Scientist: The target is a Knr4/Smi1-like domain-containing protein.

Target sequence: MTEAEQLLARVAAEARATRPWGWDSLPAPVGPDTLARAEASLGFTLPPLLVALYTRIGDGGFGPEYGLLPLLEGKSSGGEPAAVEKYLAMRESDWGWPKGVLPISHWGCAMYACVDCRTADGQVLLFEPNGGDPRHAWFIDAPTLTAWLTAWLDGTGWYEEENDGMDLQPWQAPRSQTTSAHE

Starting minibinder sequence: RRLFTFRSADGEFTLDDGDLARLFRWQARRTGSPPITVREFLEQLRALGVEALDAERNERPMEEALPGVPISSSAVQAFAAAIAIEAARRELLR

In silico complex, binder last:
Amino acid sequence: MTEAEQLLARVAAEARATRPWGWDSLPAPVGPDTLARAEASLGFTLPPLLVALYTRIGDGGFGPEYGLLPLLEGKSSGGEPAAVEKYLAMRESDWGWPKGVLPISHWGCAMYACVDCRTADGQVLLFEPNGGDPRHAWFIDAPTLTAWLTAWLDGTGWYEEENDGMDLQPWQAPRSQTTSAHE
Amino acid sequence: RRLFTFRSADGEFTLDDGDLARLFRWQARRTGSPPITVREFLEQLRALGVEALDAERNERPMEEALPGVPISSSAVQAFAAAIAIEAARRELLR
């Protein structure tokens, strides 16, 4: 069993054992047609591990805190939009939202976990906009999606009470990624 | 979990104790400013036009829900900003 398959087995076990607030059950996995439409709407493909999470585990409803957002058509009881809808809305906002950066979960208070889908390993970013300056709203949460999920499963993420989230490094988006996103 | 509802000119916004704890811990670590009390937090928010509904009822439960979580004065501005961002998102999604 590969390391990736071992990780997915851990995620599946946790997704079945616990339910983030606002979810009654684990939603059914995303079907291939829905994935294709999501990627068409986004204009980019998802990293393989993120695809595996949605297509093999569930359409959101698992993960740290509130869990992953549904990808395209699902609904959370918390009223947050699905990931595709959130991305498209933020791309039209004044935040200069980077192309290819998909919000996948929320932390509350306008903070989001996001995956840079232009990276094969799915680097995870923290979007924390509450200082009011779009150029200082981005931080590196984890170097890969694997590391982000492992931190959740091991209880070592920055958002845990005993951990120090202040050490997250600023993420320096290329200028063309942030300023030309409006097109 | 414990819910808290706030009202601004842009509507009503409900968060739980986890939302507040994550914001408070993030802000306190980044600023290093001396902490303020829950009462001071709520009073300063009100000065910015953000009122906790049933404030007397929210103050005590908030202190009980977030024991030992420092509240930096920067959290006042950050929370008000989060409310405004959420309101703007609601307009875009309509």

All structures and binding outcomes here are computed, with nothing measured in the lab.

The first round is Asp19→Ile, in the binder's helix 1. The aspartate hydrogen-bonds to target Tyr66 and rests against it and Gly108. Is this variant worth pursuing for binding?

Colleague: No, it is predicted to bind far worse, with no reliable docking position. A bulky, branched side chain may fit poorly so close to the target's backbone.

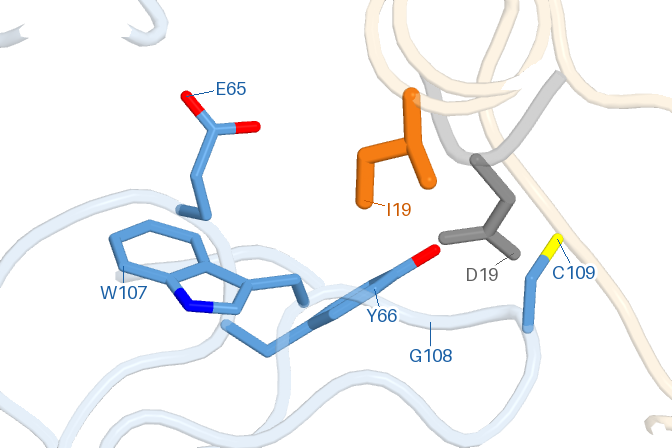
Binder Asp19→Ile, with the old side chain gray, the new one orange, and target residues including Tyr66 and Gly108 blue. Dashes in these pictures mark polar contacts in a single prediction; the description keeps to bonds found in a majority of the models.

Scientist: Next come Arg1→Lys and Ala81→Asn together. The binder's loop arginine touches target Trp21, and its helix 4 alanine touches target Asn130. Would the pair help or hurt?

Colleague: Help, by prediction, and both carry forward in the best design so far. Binder Lys1 still touches Trp21, while Asn81 adds a hydrogen bond to the backbone of target Asn130. Binder Arg25 gains a salt bridge to target Glu161, and binder Arg29 trades a backbone hydrogen bond with target Asn163 for contact with Gly165. The asparagine's amide plausibly contributes, but neither substitution is tested alone.

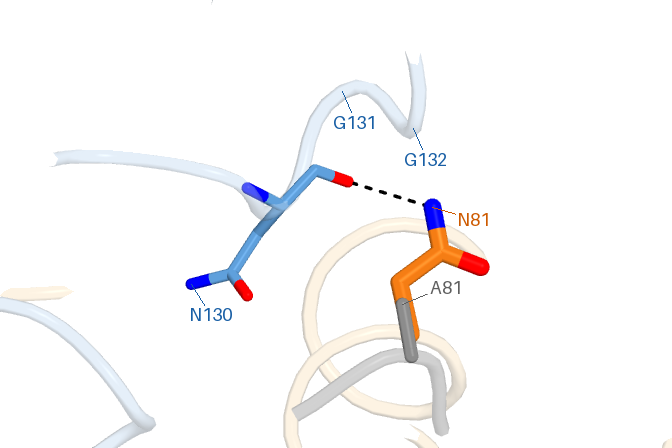
Binder Ala81→Asn beside target Asn130, Gly131 and Gly132.

Scientist: Now take Trp26→Arg with Gly68→Asp. The helix 1 tryptophan lies against target Leu126, Phe139, Trp158, Leu168 and Glu128, hydrogen-bonding to that glutamate. The loop glycine has no lasting contact. Do these loosen the binder's hold?

Colleague: Yes, the predicted hold is greatly reduced, and no dependable complex emerges. Arginine probably cannot replace a broad ring on this mostly hydrophobic patch, though losing the flexible glycine could also matter.

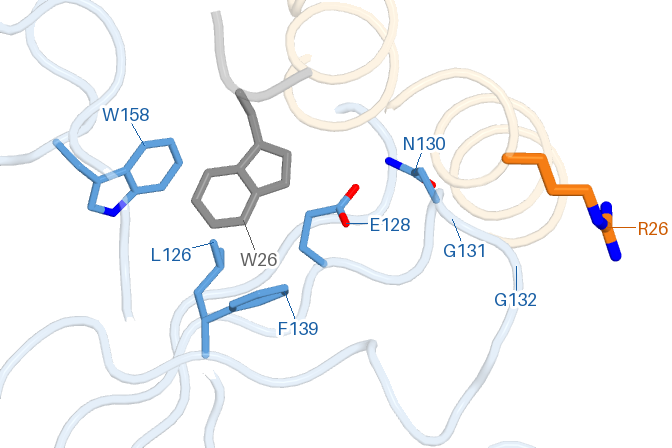
Binder Trp26→Arg, overlaid on the earlier pose, near target Leu126, Glu128, Phe139 and Trp158.

Scientist: Binder Ala78, in helix 4, sits against target Asn130. Does Ala78→Ser gain or lose affinity compared with the best design so far?

Colleague: It loses a great deal of predicted affinity, and the binder's placement becomes uncertain. The added hydroxyl may be shielded from water without finding a hydrogen-bond partner.

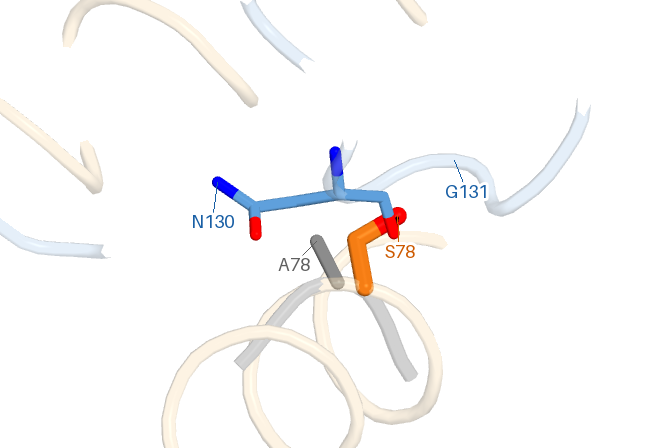
Binder Ala78→Ser beside target Asn130 and Gly131.

Scientist: Binder Leu23, in helix 1, touches target Cys109. Is Leu23→Arg worth pursuing?

Colleague: No, computed binding is much worse, with no convincing arrangement of the chains. Binder Phe79 and Ala82 also gather around that cysteine, so arginine would likely bury a charge in a tight, nonpolar cluster.

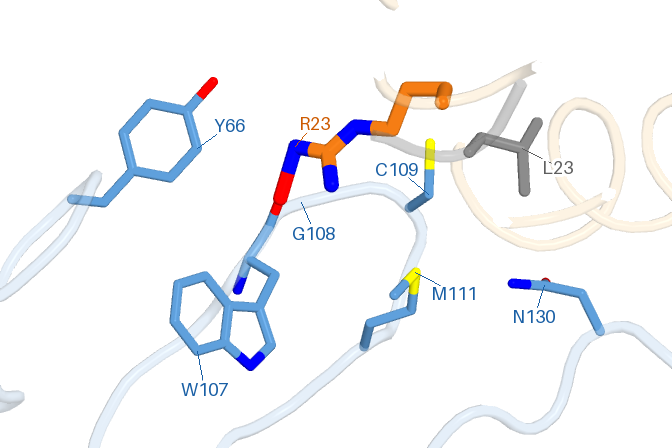
Binder Leu23→Arg near target Trp107, Cys109 and Met111.

Scientist: Binder Arg22, on the same helix, forms a salt bridge with target Glu65 and a hydrogen bond to the backbone of Trp107, lying against both. Would Arg22→Glu help or hurt?

Colleague: Hurt, badly, in the prediction. No trustworthy pose remains. Glutamate presumably repels target Glu65, and its side chain cannot donate that hydrogen bond.

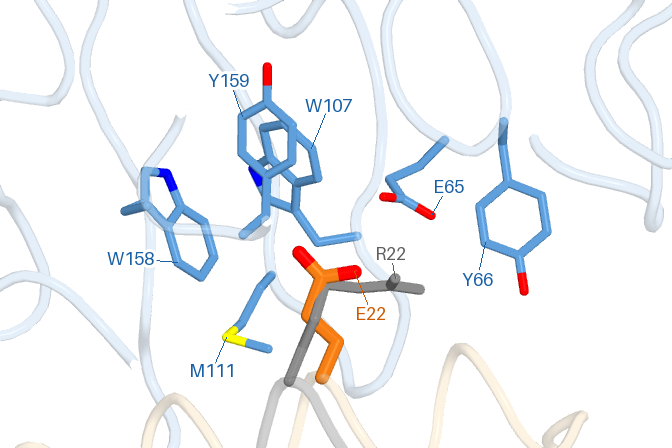
Binder Arg22→Glu, overlaid on the earlier pose, near target Glu65 and Trp107.

Scientist: Binder Arg25, also in helix 1, pairs with target Glu161 and touches Asp164. Does Arg25→Ala weaken the hold?

Colleague: Yes, the modelled hold is reduced. Alanine makes no consistent contact with the target, which suggests that reaching this acidic loop takes a long, preferably positive side chain.

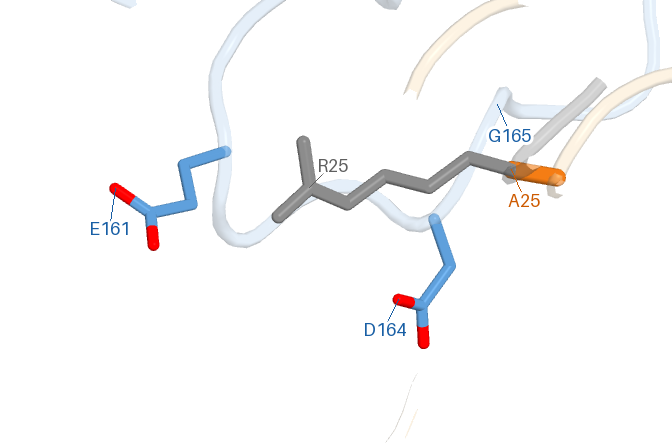
Binder Arg25→Ala with target Glu161, Asp164 and Gly165.

Scientist: This round combines Asp19→Thr and Leu92→Asp. The aspartate meets target Tyr66 and Gly108, and the helix 4 leucine rests on target Ala89 and Ser93. Is affinity gained or lost?

Colleague: Predicted affinity is lost. Binder Thr19 keeps the Tyr66 hydrogen bond and the Gly108 contact but no longer lies against the tyrosine, and binder Asp92 has no steady partner. Binder Arg25 loses its salt bridge, the bridge to target Asp167 passes from binder Arg30 to Arg29, and binder Arg22 picks up target Trp158. Reduced packing at either substituted position could be responsible.

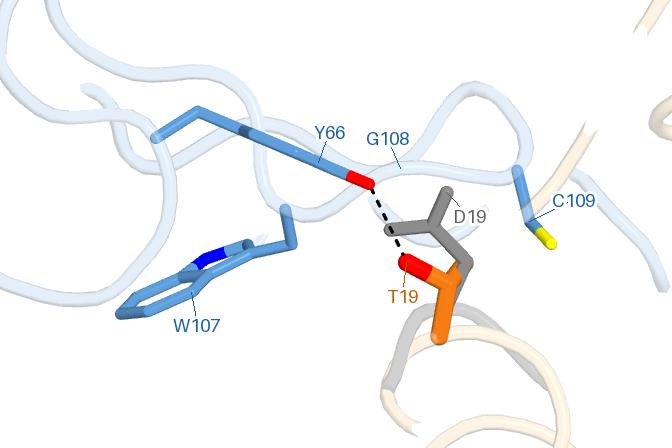
Binder Asp19→Thr beside target Tyr66 and Gly108.

Scientist: Back at the leucine that touches target Cys109, is Leu23→Trp worth pursuing?

Colleague: No, it is expected to bind far worse, and it cannot be placed with confidence. Since tryptophan and arginine both fare poorly, limited room is a likely explanation, beyond any cost of charge.

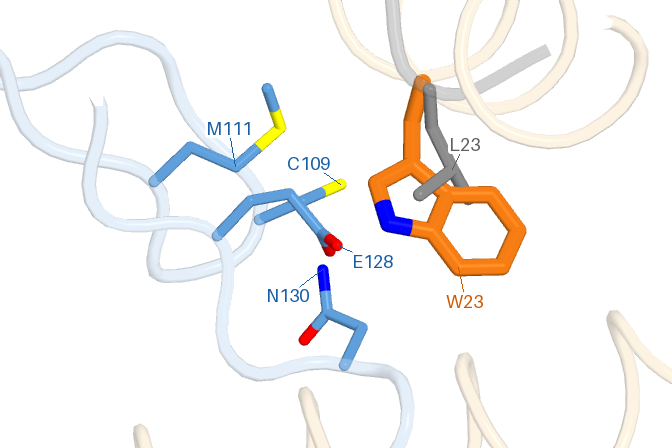
Binder Leu23→Trp near target Cys109, Met111, Glu128 and Asn130.

Scientist: Consider Asp19→Lys with Ala78→Gly, where the old residues meet target Tyr66 and Gly108, and Asn130, respectively. Would they help or hurt?

Colleague: They hurt predicted binding severely, leaving no clear pose. Glycine removes a contacting methyl group and may loosen helix 4, while lysine adds length and reverses a charge. Their effects cannot be separated.

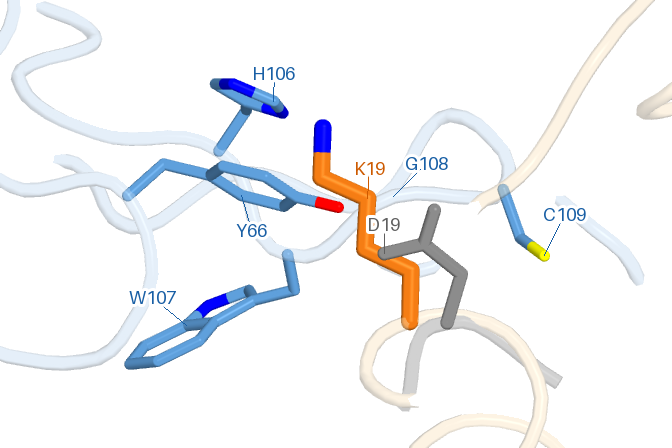
Binder Asp19→Lys, overlaid on the earlier pose, near target Tyr66, His106 and Gly108.

Scientist: Binder Ile85, in helix 4, nestles against target Trp95, Ala110 and Pro129. Does Ile85→Glu reduce the hold?

Colleague: Yes, the computed hold falls sharply, and the docking becomes unreliable. Those nonpolar neighbours probably offer a carboxylate little in return for the water it must shed.

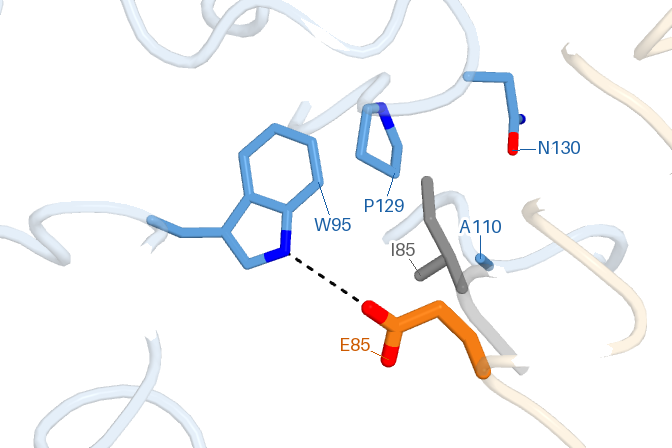
Binder Ile85→Glu among target Trp95, Ala110 and Pro129.

Scientist: Next are Arg25→Tyr and Asn81→His. The arginine bridges to target Glu161, and the asparagine hydrogen-bonds to the backbone of target Asn130. Does this variant gain or lose affinity?

Colleague: It loses heavily in predicted affinity, with no credible complex to inspect. The two rings may disrupt both polar links at once, but each one's share is unknown.

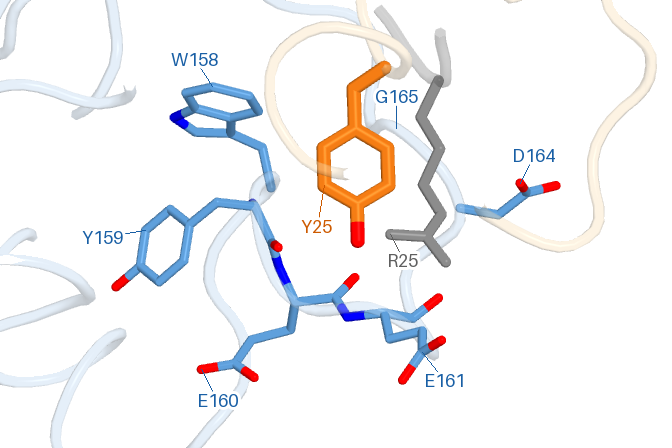
Binder Arg25→Tyr, overlaid on the earlier pose, near target Trp158, Glu161 and Asp164.

Scientist: Binder Arg89, in helix 4, forms a salt bridge with target Glu80 and sits near the positive target Lys86. Is Arg89→Met worth pursuing?

Colleague: Yes, it is predicted to bind far better, and it joins Lys1 and Asn81 in the best design so far. Methionine settles against target Lys86, Met90 and Tyr112. Relieving repulsion and adding hydrophobic contact apparently outweigh the lost salt bridge.

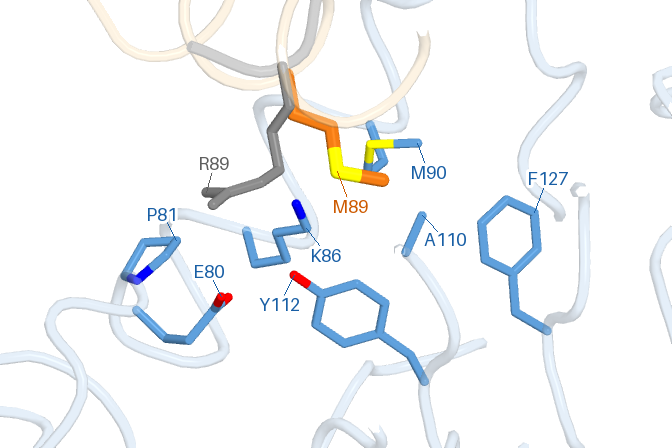
Binder Arg89→Met with target Glu80, Lys86, Met90 and Tyr112.

Scientist: In that design, binder Asp19 still hydrogen-bonds to target Tyr66 and touches Gly108. Would Asp19→Pro help or hurt?

Colleague: Neither, really. Predicted binding is about the same, so aspartate stays. Proline touches both target residues without the hydrogen bond. Binder Lys1, Arg22 and Glu86 gain contacts with target Trp21, Trp158 and His106, respectively, while binder Leu15 leaves target Cys109. Compact fit may matter more than the hydrogen bond here, although the contacts don't fully explain why proline and isoleucine differ so much.

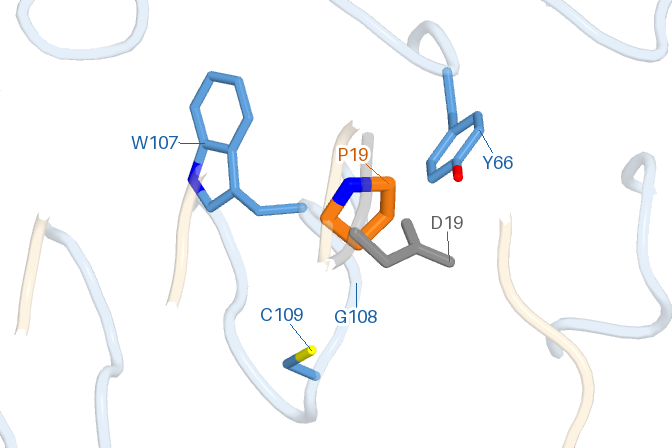
Binder Asp19→Pro beside target Tyr66 and Gly108.

Scientist: Now take Arg22→Val with Leu93→Asp. The arginine engages target Glu65 and Trp107, and the helix 4 leucine touches target Pro81, Glu85 and Ala89. Is affinity gained or lost against the best design so far?

Colleague: The variant loses modelled affinity. Binder Val22 touches target Met111 and Trp158 but lacks arginine's polar links. Binder Asp93 keeps target Pro81 and pairs with Lys86, yet lies near the negative Glu80. Among other shifts, binder Met89 loses target Lys86 and binder Leu92 loses target Ala89. The new contacts seemingly fail to repay the losses, and either substitution could be the cause.

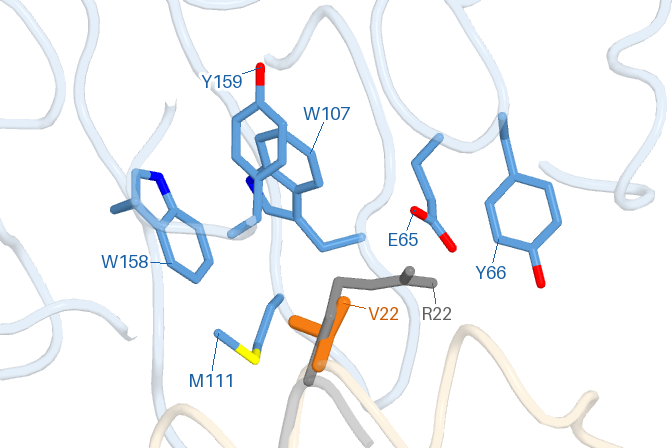
Binder Arg22→Val near target Glu65, Trp107, Met111 and Trp158.

Scientist: Which design comes out best overall?

Colleague: The one carrying Arg1→Lys, Ala81→Asn and Arg89→Met. It has a confidently modelled interface and is predicted to bind far better than the start.

Its sequence: KRLFTFRSADGEFTLDDGDLARLFRWQARRTGSPPITVREFLEQLRALGVEALDAERNERPMEEALPGVPISSSAVQAFANAIAIEAAMRELLR

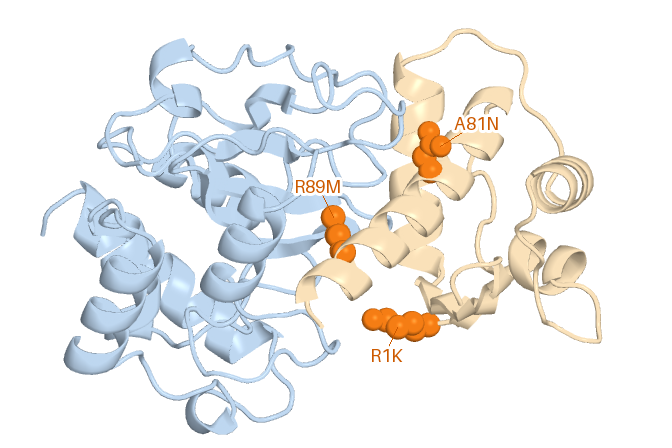
The whole final complex, with the target pale blue, the binder pale orange, and side chains that differ from the start as orange spheres.

Scientist: So what does this target want from a binder?

Colleague: The predictions favor two helices with closely fitted nonpolar side chains, bordered by polar links. On binder helix 1, that means a compact aspartate or proline at 19, leucine at 23 against target Cys109, and arginines at 22 and 25 facing target Glu65 and Glu161. Tryptophan at 26 probably belongs too, though it is changed only in a pair.

On binder helix 4, they favor alanine at 78, isoleucine at 85 against target Trp95, and methionine at 89 against target Met90 and Tyr112. Asparagine at 81 and leucines at 92 and 93 also look useful, on evidence from paired substitutions.

They argue against charge at binder positions 23 and 85, extra bulk at 23, isoleucine at 19, a hydroxyl at 78, and like charges facing target Glu65 or Lys86.